# Interface mutations in a minibinder against dethiobiotin synthetase

The target was dethiobiotin synthetase.

Target sequence: MATQVAVCGPAECTDEEAAQARRVGELLAERGATVLCGGGGGVMAAVAAGARSRGGTVVGVRPDDGSEVASPDLTVTVVTNMGQARNAVIVWSADAVISVGGSWGTLSEIALAMRRGGIPVVALGGWRVVTADGAPVPGVTWADGPEQAVGEALRRRPRSAAGR

Starting binder sequence: GYRVRLFDVINLEQAKIVADAIARGALKLGAYGLFIAVARALLRHLPKKYKEEFLREVERLAEEYVPDDKEAREKVMRRVREAQ

Co-folded model of the target and the binder:
């Protein structure tokens, strides 16, 4: 059973963010993971392209009614017409979430992932969420590069009936 | 409603991957119609010789993600099988 990794990020991004997202996609595909994404531009397009360049499977979960252009690098496009509510499907389908870059939309997906719980959430660049005293919120792993991000996302989870 | 668009020919293993990818979110969120639509689209695209094995995978996913509601699982399977 392939690990399913959601990769989130802004629909408009810098060249560096696109390069990082592309590398994340390549690494995930090389590790045999399925990429879930929103199927749009920016980070979503870059991760899809990276994954497909290594023969990976990319599932795009689209918010619109099918009238908008999706990334050309999706293996499958699921048209939901759910708008932003489709983010919940992506997050709940994931074994791990990687964000690349930052936006309010990306933050909302991080928040959904943290709220559902039970999976690694790894941030590569982007916005940092802190408590009022400036401390990082618990639970998000901050990565310095694509290799670390994928490594953290795919890190084996402790198993224990008592540790539920 | 929901629609599924396939860019490439989907083999059995890819169909299982896609079904699994969507099942967890859709079934856990109670969005059974979304999962059914994805499963039906995949089933229709698969060669006849692979449809039964794919249906067994759909049933496994329903059992895994809707373990406490047999009526829901049976309805999902009935709706998916209608696409044969």
């Amino acid at each position: 059973m392939a690990t399913q990794v959601a990769v989130c990020g802004p629909a408009e991004c810098t060249d560096e963010e696109a390069a990082q997202a592309r590398r994340v996609g390549e690494l995930l595909a090389e590790r045999g993971a399925t990429v879930l994404c929103g199927g749009g531009g920016g980070v979503m397009a870059a991760v899809a392209a990276g994954a497909r360049s290594r023969g990976g499977t990319v599932v795009g979960v689209r918010p619109d009614d099918g009238s908008e252009v999706a990334s050309p690098d999706l293996t499958v496009t699921v048209v939901t017409n759910m708008g932003q509510a489709r983010n919940a499907v992506i997050v709940w389908s994931a074994d791990a979430v990687i964000s690349v870059g930052g936006s309010w939309g990306t933050l909302s997906e991080i928040a959904l992932a943290m709220r559902r719980g039970g999976i690694p959430v790894v941030a590569l660049g982007g916005w940092r969420v802190v408590t009022a005293d400036g401390a990082p919120v618990p639970g998000v792993t901050w990565a310095d590069g694509p290799e670390q991000a994928v490594g953290e996302a795919l890190r084996r989870r402790p198993r224990s009936a008592a540790g539920r | 409603g929901y629609r599924v668009r396939l860019f490439d020919v989907i083999n059995l293993e890819q169909a299982k991957i896609v079904a699994d990818a969507i099942a967890r979110g859709a079934l856990k969120l109670g969005a059974y119609g979304l999962f059914i639509a994805v499963a039906r689209a995949l089933l229709r695209h698969l060669p006849k010789k692979y449809k039964e094995e794919f249906l067994r995978e759909v049933e496994r996913l329903a059992e895994e993600y809707v373990p406490d509601d047999k009526e829901a699982r049976e309805k999902v399977m009935r709706r998916v099988r209608e696409a044969q």

All structures and binding outcomes reported here came from computation rather than experiment.

## 1. R3F

Against the target, R3F made for an essentially unchanged binder in the prediction. In the binder's strand, Arg3 had hydrogen-bonded to the backbone of target Asp65. Phe3 traded that bond for packing against target Gly66 and Val79 and kept the main-chain pairing with Val79, suggesting an even exchange. The template, meaning the best design so far, remained the starting sequence.

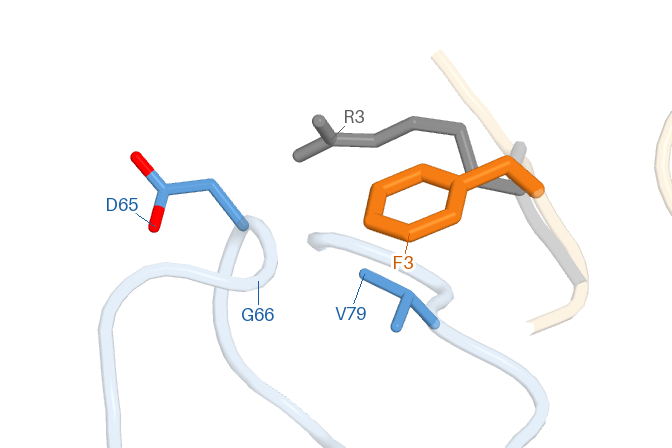
R3F, with the old side chain in gray, the new one in orange, and target Asp65, Gly66 and Val79 in blue. These views use one predicted model apiece and draw its polar contacts as dashes; the text counts only contacts that most of the models share.

## 2. L29V

With L29V, the template was predicted to be roughly matched as a binder. Leu29, in the binder's first helix, had rested on Ala88, Val89 and Trp92 of a target helix. The shorter valine lost Val89 but retained the other two, apparently covering enough of this hydrophobic patch. Leucine was kept.

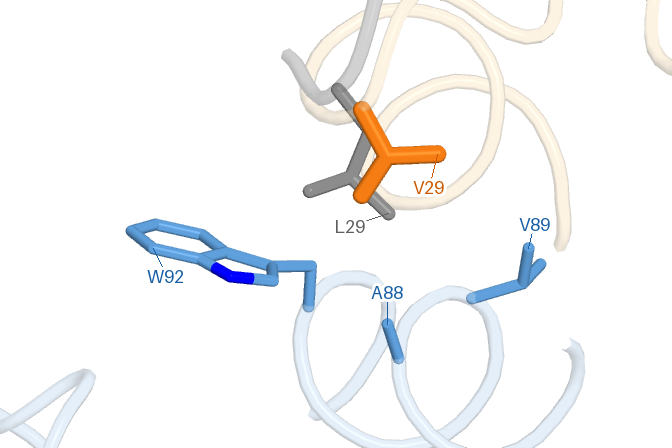
L29V beside target Ala88, Val89 and Trp92.

## 3. A21L

After A21L, the complex was predicted to form far less readily. The backbone of Ala21, in the binder's first helix, had hydrogen-bonded to target Gln4 and Ser93. The leucine variant could not be placed reliably, possibly because so close an approach left little room for a long side chain. The mutation was discarded.

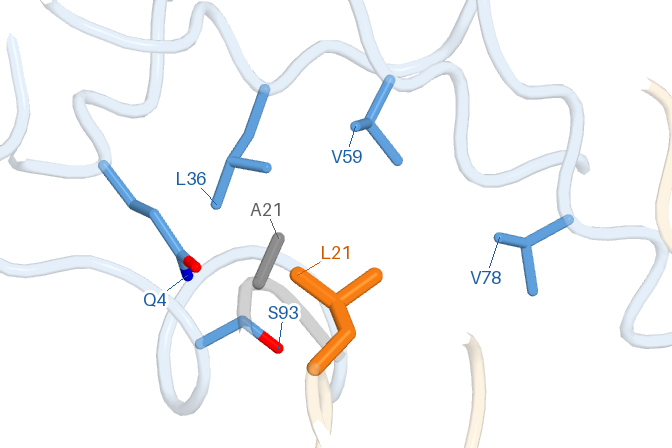
A21L with target Gln4, Leu36, Val59, Val78 and Ser93.

## 4. R24K

R24K made for a binder of about the same predicted strength. Arg24, in the first helix, had lain against target Ser93 and formed a salt bridge with target Asp95. Lysine, also long and positively charged, preserved both interactions and added contact with target Trp92. The template retained arginine.

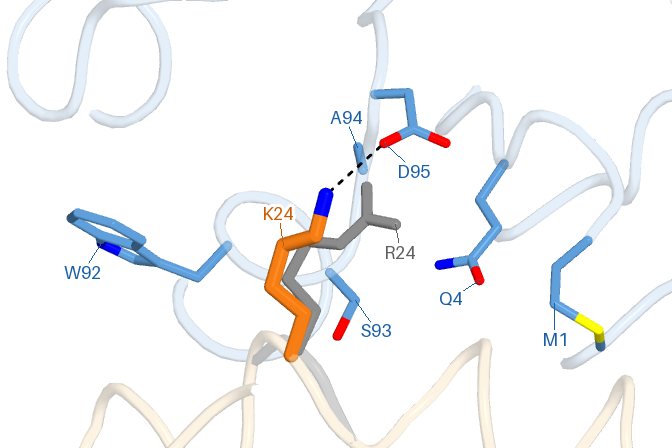
R24K near target Trp92, Ser93, Ala94 and Asp95.

## 5. A21H

Compared with A21H, the template was predicted to be much the better binder. Where binder Ala21 had approached target Gln4 and Ser93 closely, histidine yielded no dependable binding arrangement. Since a polar ring and the nonpolar leucine fared alike, size was the likelier obstacle. Alanine stayed.

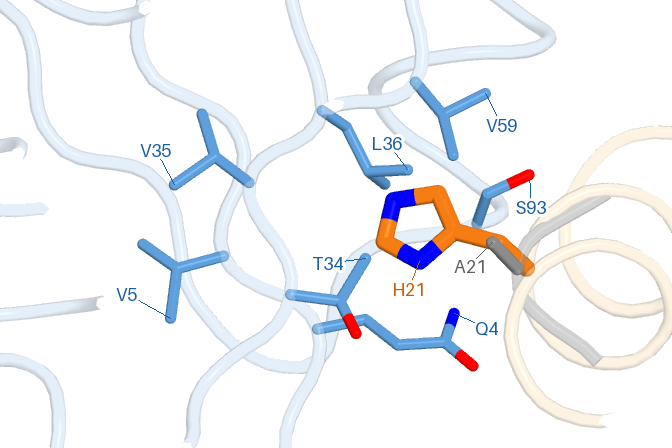
A21H laid onto the template's pose, with target Gln4, Thr34, Leu36, Val59 and Ser93.

## 6. A26Y

When the binder underwent A26Y, its complex was expected to form far less readily. Ala26, in the first helix, had only grazed target Val89 and Ser93. With tyrosine, the binder's position became uncertain. The large ring may have crowded the interface or the binder's own fold, and it was not carried forward.

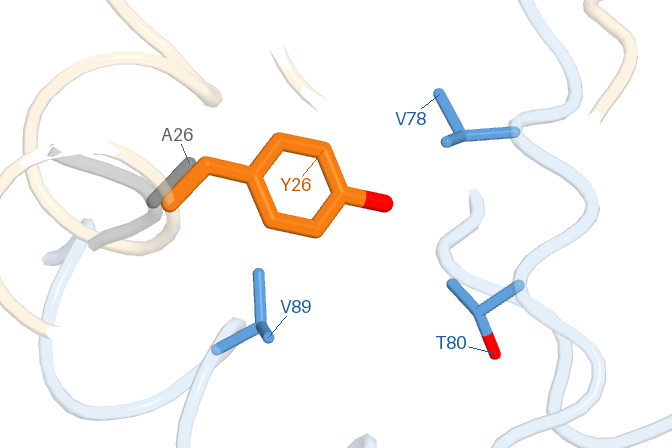
A26Y with target Val78, Thr80 and Val89.

## 7. I22T

I22T made for a worse predicted binder. Ile22, in the first helix, had packed against Val59 and Val78 on the target's strands, whereas threonine merely brushed these residues and target Ser93. A smaller, more polar side chain probably covered the two valines less effectively. Isoleucine was retained.

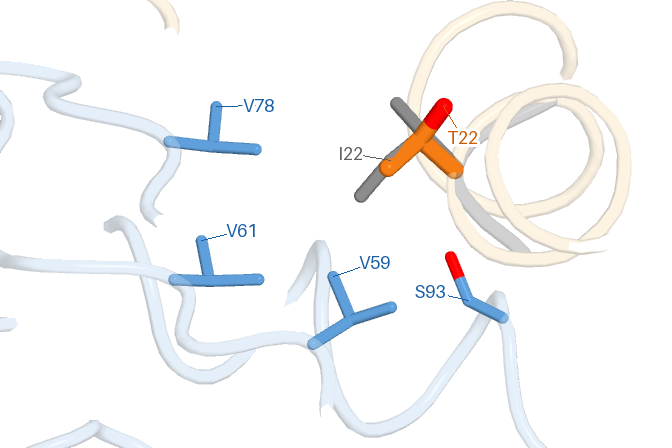
I22T among target Val59, Val61, Val78 and Ser93.

## 8. A21V

A21V approximately matched the template in predicted binding. Binder Val21 kept the backbone hydrogen bond to target Ser93, lost the one to Gln4, and nestled against target Gln4, Leu36 and Val59. Elsewhere, binder Arg24 gained contact with target Trp92, while binder Arg3 lost its bond to target Asp65. Compact valine seemed to fit where leucine and histidine had not, but it brought no net benefit and was not adopted.

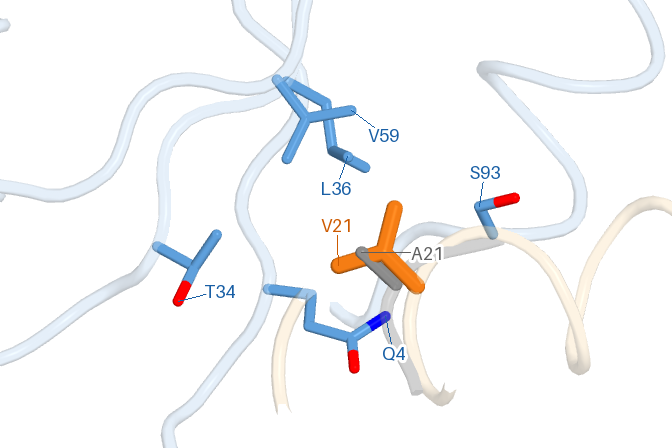
A21V with target Gln4, Thr34, Leu36, Val59 and Ser93.

## 9. L34F

With L34F, the modelled complex formed far less readily. Leu34, in the binder's second helix, had contacted target Val89, and no reliable placement emerged for the variant. Both side chains are hydrophobic, so the wider, rigid ring was the probable difficulty. The template was unchanged.

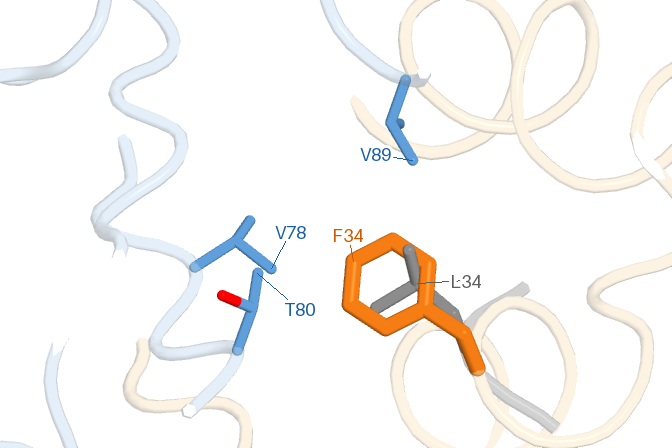
L34F near target Val78, Thr80 and Val89.

## 10. A26G

A26G made for a much worse binder in the prediction. The marginal contacts of binder Ala26 with target Val89 and Ser93 did not explain why the variant lacked a well-defined complex. Glycine may have loosened the first helix or left a gap in the fold. Together with A26Y, this suggested a need for a small, helix-favoring residue, and alanine was kept.

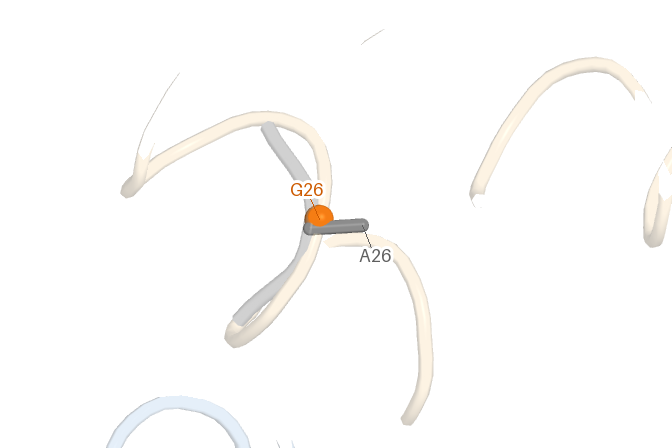
A26G laid onto the template's pose, with no target residue close enough to be drawn.

## 11. F7N

With F7N, the template was predicted to be outperformed by a wide margin. Phe7, in the loop after the binder's strand, had leaned on target Leu74 and paired with target Thr75 through the main chain. Asn7 preserved that pairing and added hydrogen bonds to the Leu74 backbone and to target Thr77. Its amide, able both to donate and to accept hydrogen bonds, probably suited this polar edge better than a phenyl ring.

Farther away, binder Ile22 gained packing with target Val89 and a backbone hydrogen bond to target Ser93, and binder Arg24 met target Trp92. The F7N variant became the template.

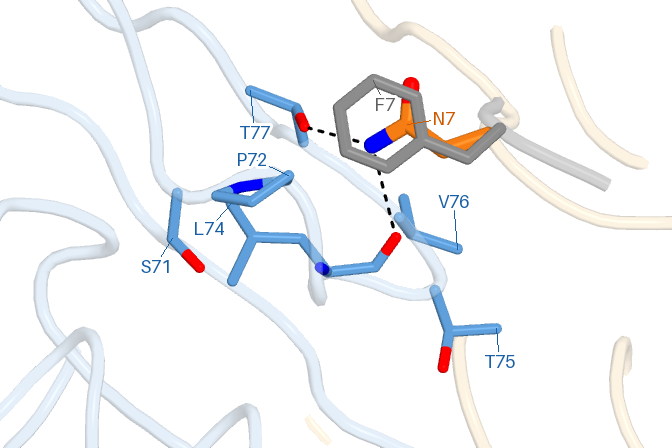
F7N alongside target Leu74, Thr75, Val76 and Thr77.

## 12. R24I

After R24I, the complex was expected to form far less readily. In the new template, binder Arg24 had packed against target Trp92, hydrogen-bonded to the backbone of target Ala94 and formed a salt bridge with target Asp95, despite the nearby positive charge of target Arg116. Isoleucine offered only packing, against Trp92 and Ser93. Binder Ile22 also exchanged its newly gained contacts for target Val59. Given the earlier tolerance of lysine, the missing charge was the likely cause. Arginine stayed.

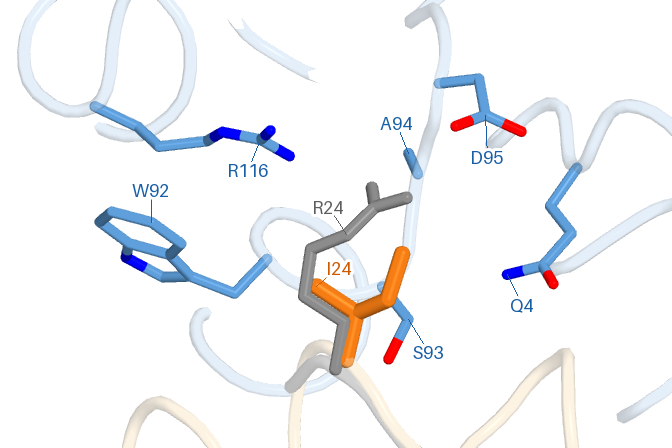
R24I with target Trp92, Ser93, Ala94, Asp95 and Arg116.

## 13. R24G

R24G made for a far weaker predicted binder. Glycine maintained no stable contact with the target, giving up the interactions of binder Arg24 with target Trp92, Ala94 and Asp95. The binder shifted, and its Ala21 lost the backbone hydrogen bond to target Ser93. This supported the inference that a long, positive side chain helped to anchor the first helix. The mutation was dropped.

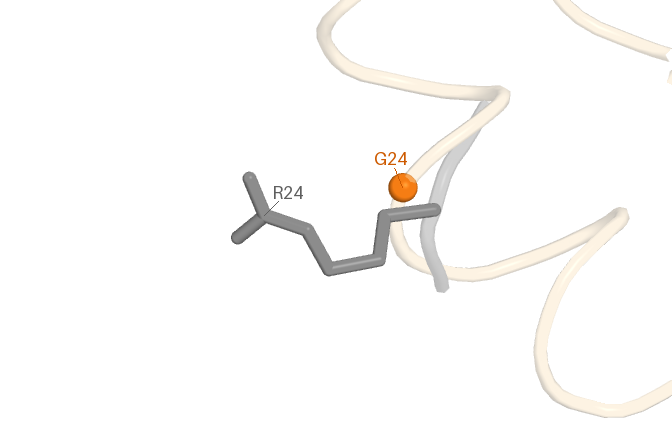
R24G, with the template binder laid onto the variant's pose and no target residue close enough to be drawn.

## 14. G25H

Set against G25H, the template remained by far the better predicted binder. Gly25, in the first helix, had made a backbone hydrogen bond to target Ser93. Histidine reached target Ala88, Val89 and Trp92 but lost that bond. Binder Ile22 also lost its hold on target Val89 and Ser93, and binder Arg24 moved its packing from target Trp92 to Ser93. The ring probably obstructed the close approach allowed by glycine, which was retained.

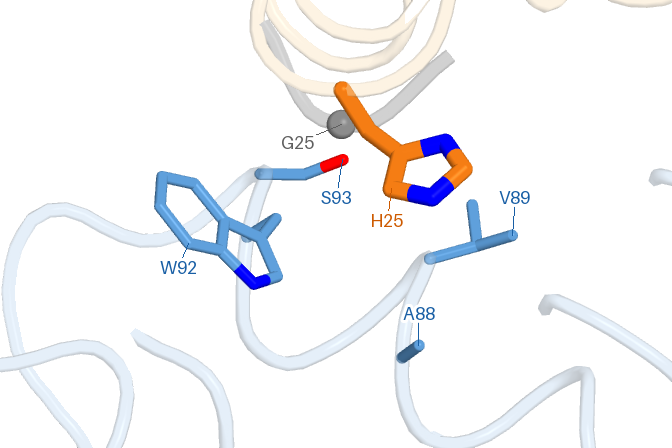
G25H beside target Ala88, Val89, Trp92 and Ser93.

## 15. D20R

When the binder underwent D20R, its complex was predicted to form more readily. In the template's first helix, Asp20 had made only glancing contact with target Met1 and Gln4. Arg20 lay against Met1 and formed a backbone hydrogen bond to Gln4, although binder Ala21 no longer packed against Gln4. The longer side chain plausibly offered more surface to the target's N-terminal methionine. D20R joined F7N in the template.

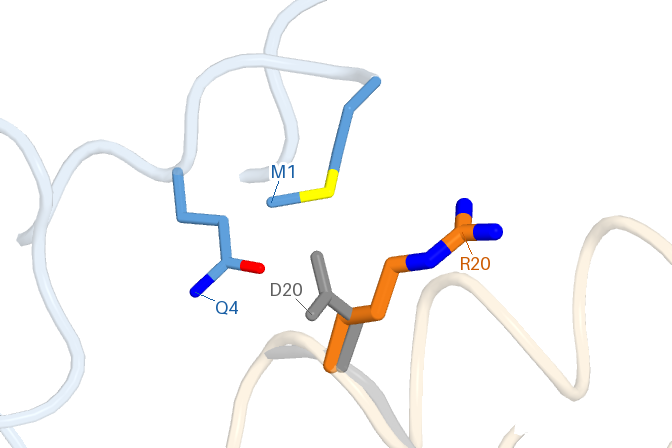
D20R with target Met1 and Gln4.

## 16. I10K

I10K made for a better predicted binder. Ile10, in the loop before the first helix, had skimmed target Thr75 and Val76, and lysine made no lasting target contact, so direct interactions did not explain the gain. Nearby, binder Asp8 gained packing against target Arg52 and a main-chain hydrogen bond with target Thr75. Binder Ala21 gained contact with target Val59, while binder Asn7 lost its packing against target Leu74. A side chain comfortable in water may have let the loop settle differently. The mutation was carried forward.

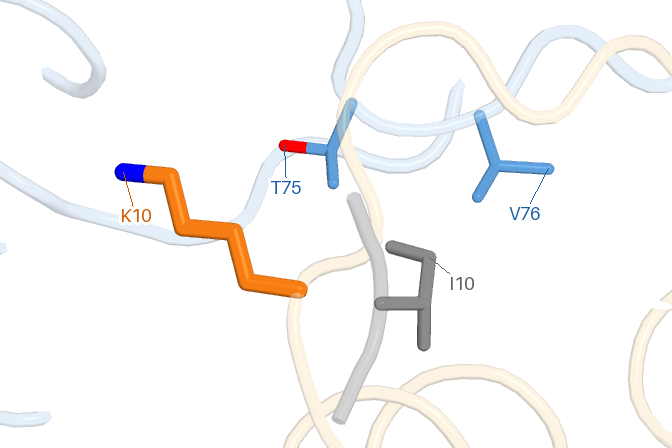
I10K near target Thr75 and Val76.

## The final design and the target's preferences

The best design combined F7N, I10K and D20R, and it was predicted to bind far better than the starting sequence, with a confidently modelled interface.

Final binder sequence: GYRVRLNDVKNLEQAKIVARAIARGALKLGAYGLFIAVARALLRHLPKKYKEEFLREVERLAEEYVPDDKEAREKVMRRVREAQ

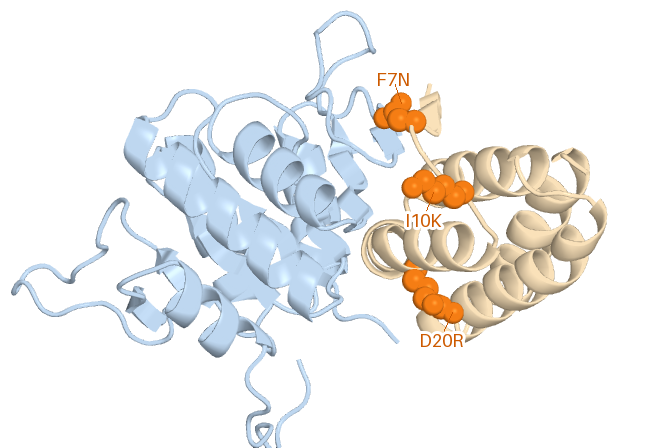
The whole final complex, with the target in pale blue, the binder in pale orange, and the side chains changed by F7N, I10K and D20R as orange spheres.

The predictions favored a binder whose strand and following loop paired, backbone to backbone, with target Thr75, Thr77 and Val79. Along this edge, binder position 3 accepted arginine or phenylalanine, whereas position 7 strongly preferred a hydrogen-bonding asparagine to phenylalanine. Binder Asp8 supplied a salt bridge to target Arg52, and lysine was preferred to isoleucine at position 10, apparently through an indirect effect.

In the binder's first helix, the predictions favored arginine over aspartate at position 20, a hydrophobic isoleucine over threonine at 22, and a long, positive side chain at 24 to reach target Asp95. Leucine or valine served at 29. Positions close to the target surface called for compact residues: alanine or valine at 21, glycine at 25 and alanine at 26. The changes to avoid, as modelled, were bulky side chains at those three positions, glycine at 26, loss of the positive side chain at 24, and phenylalanine in place of Leu34 in the second helix.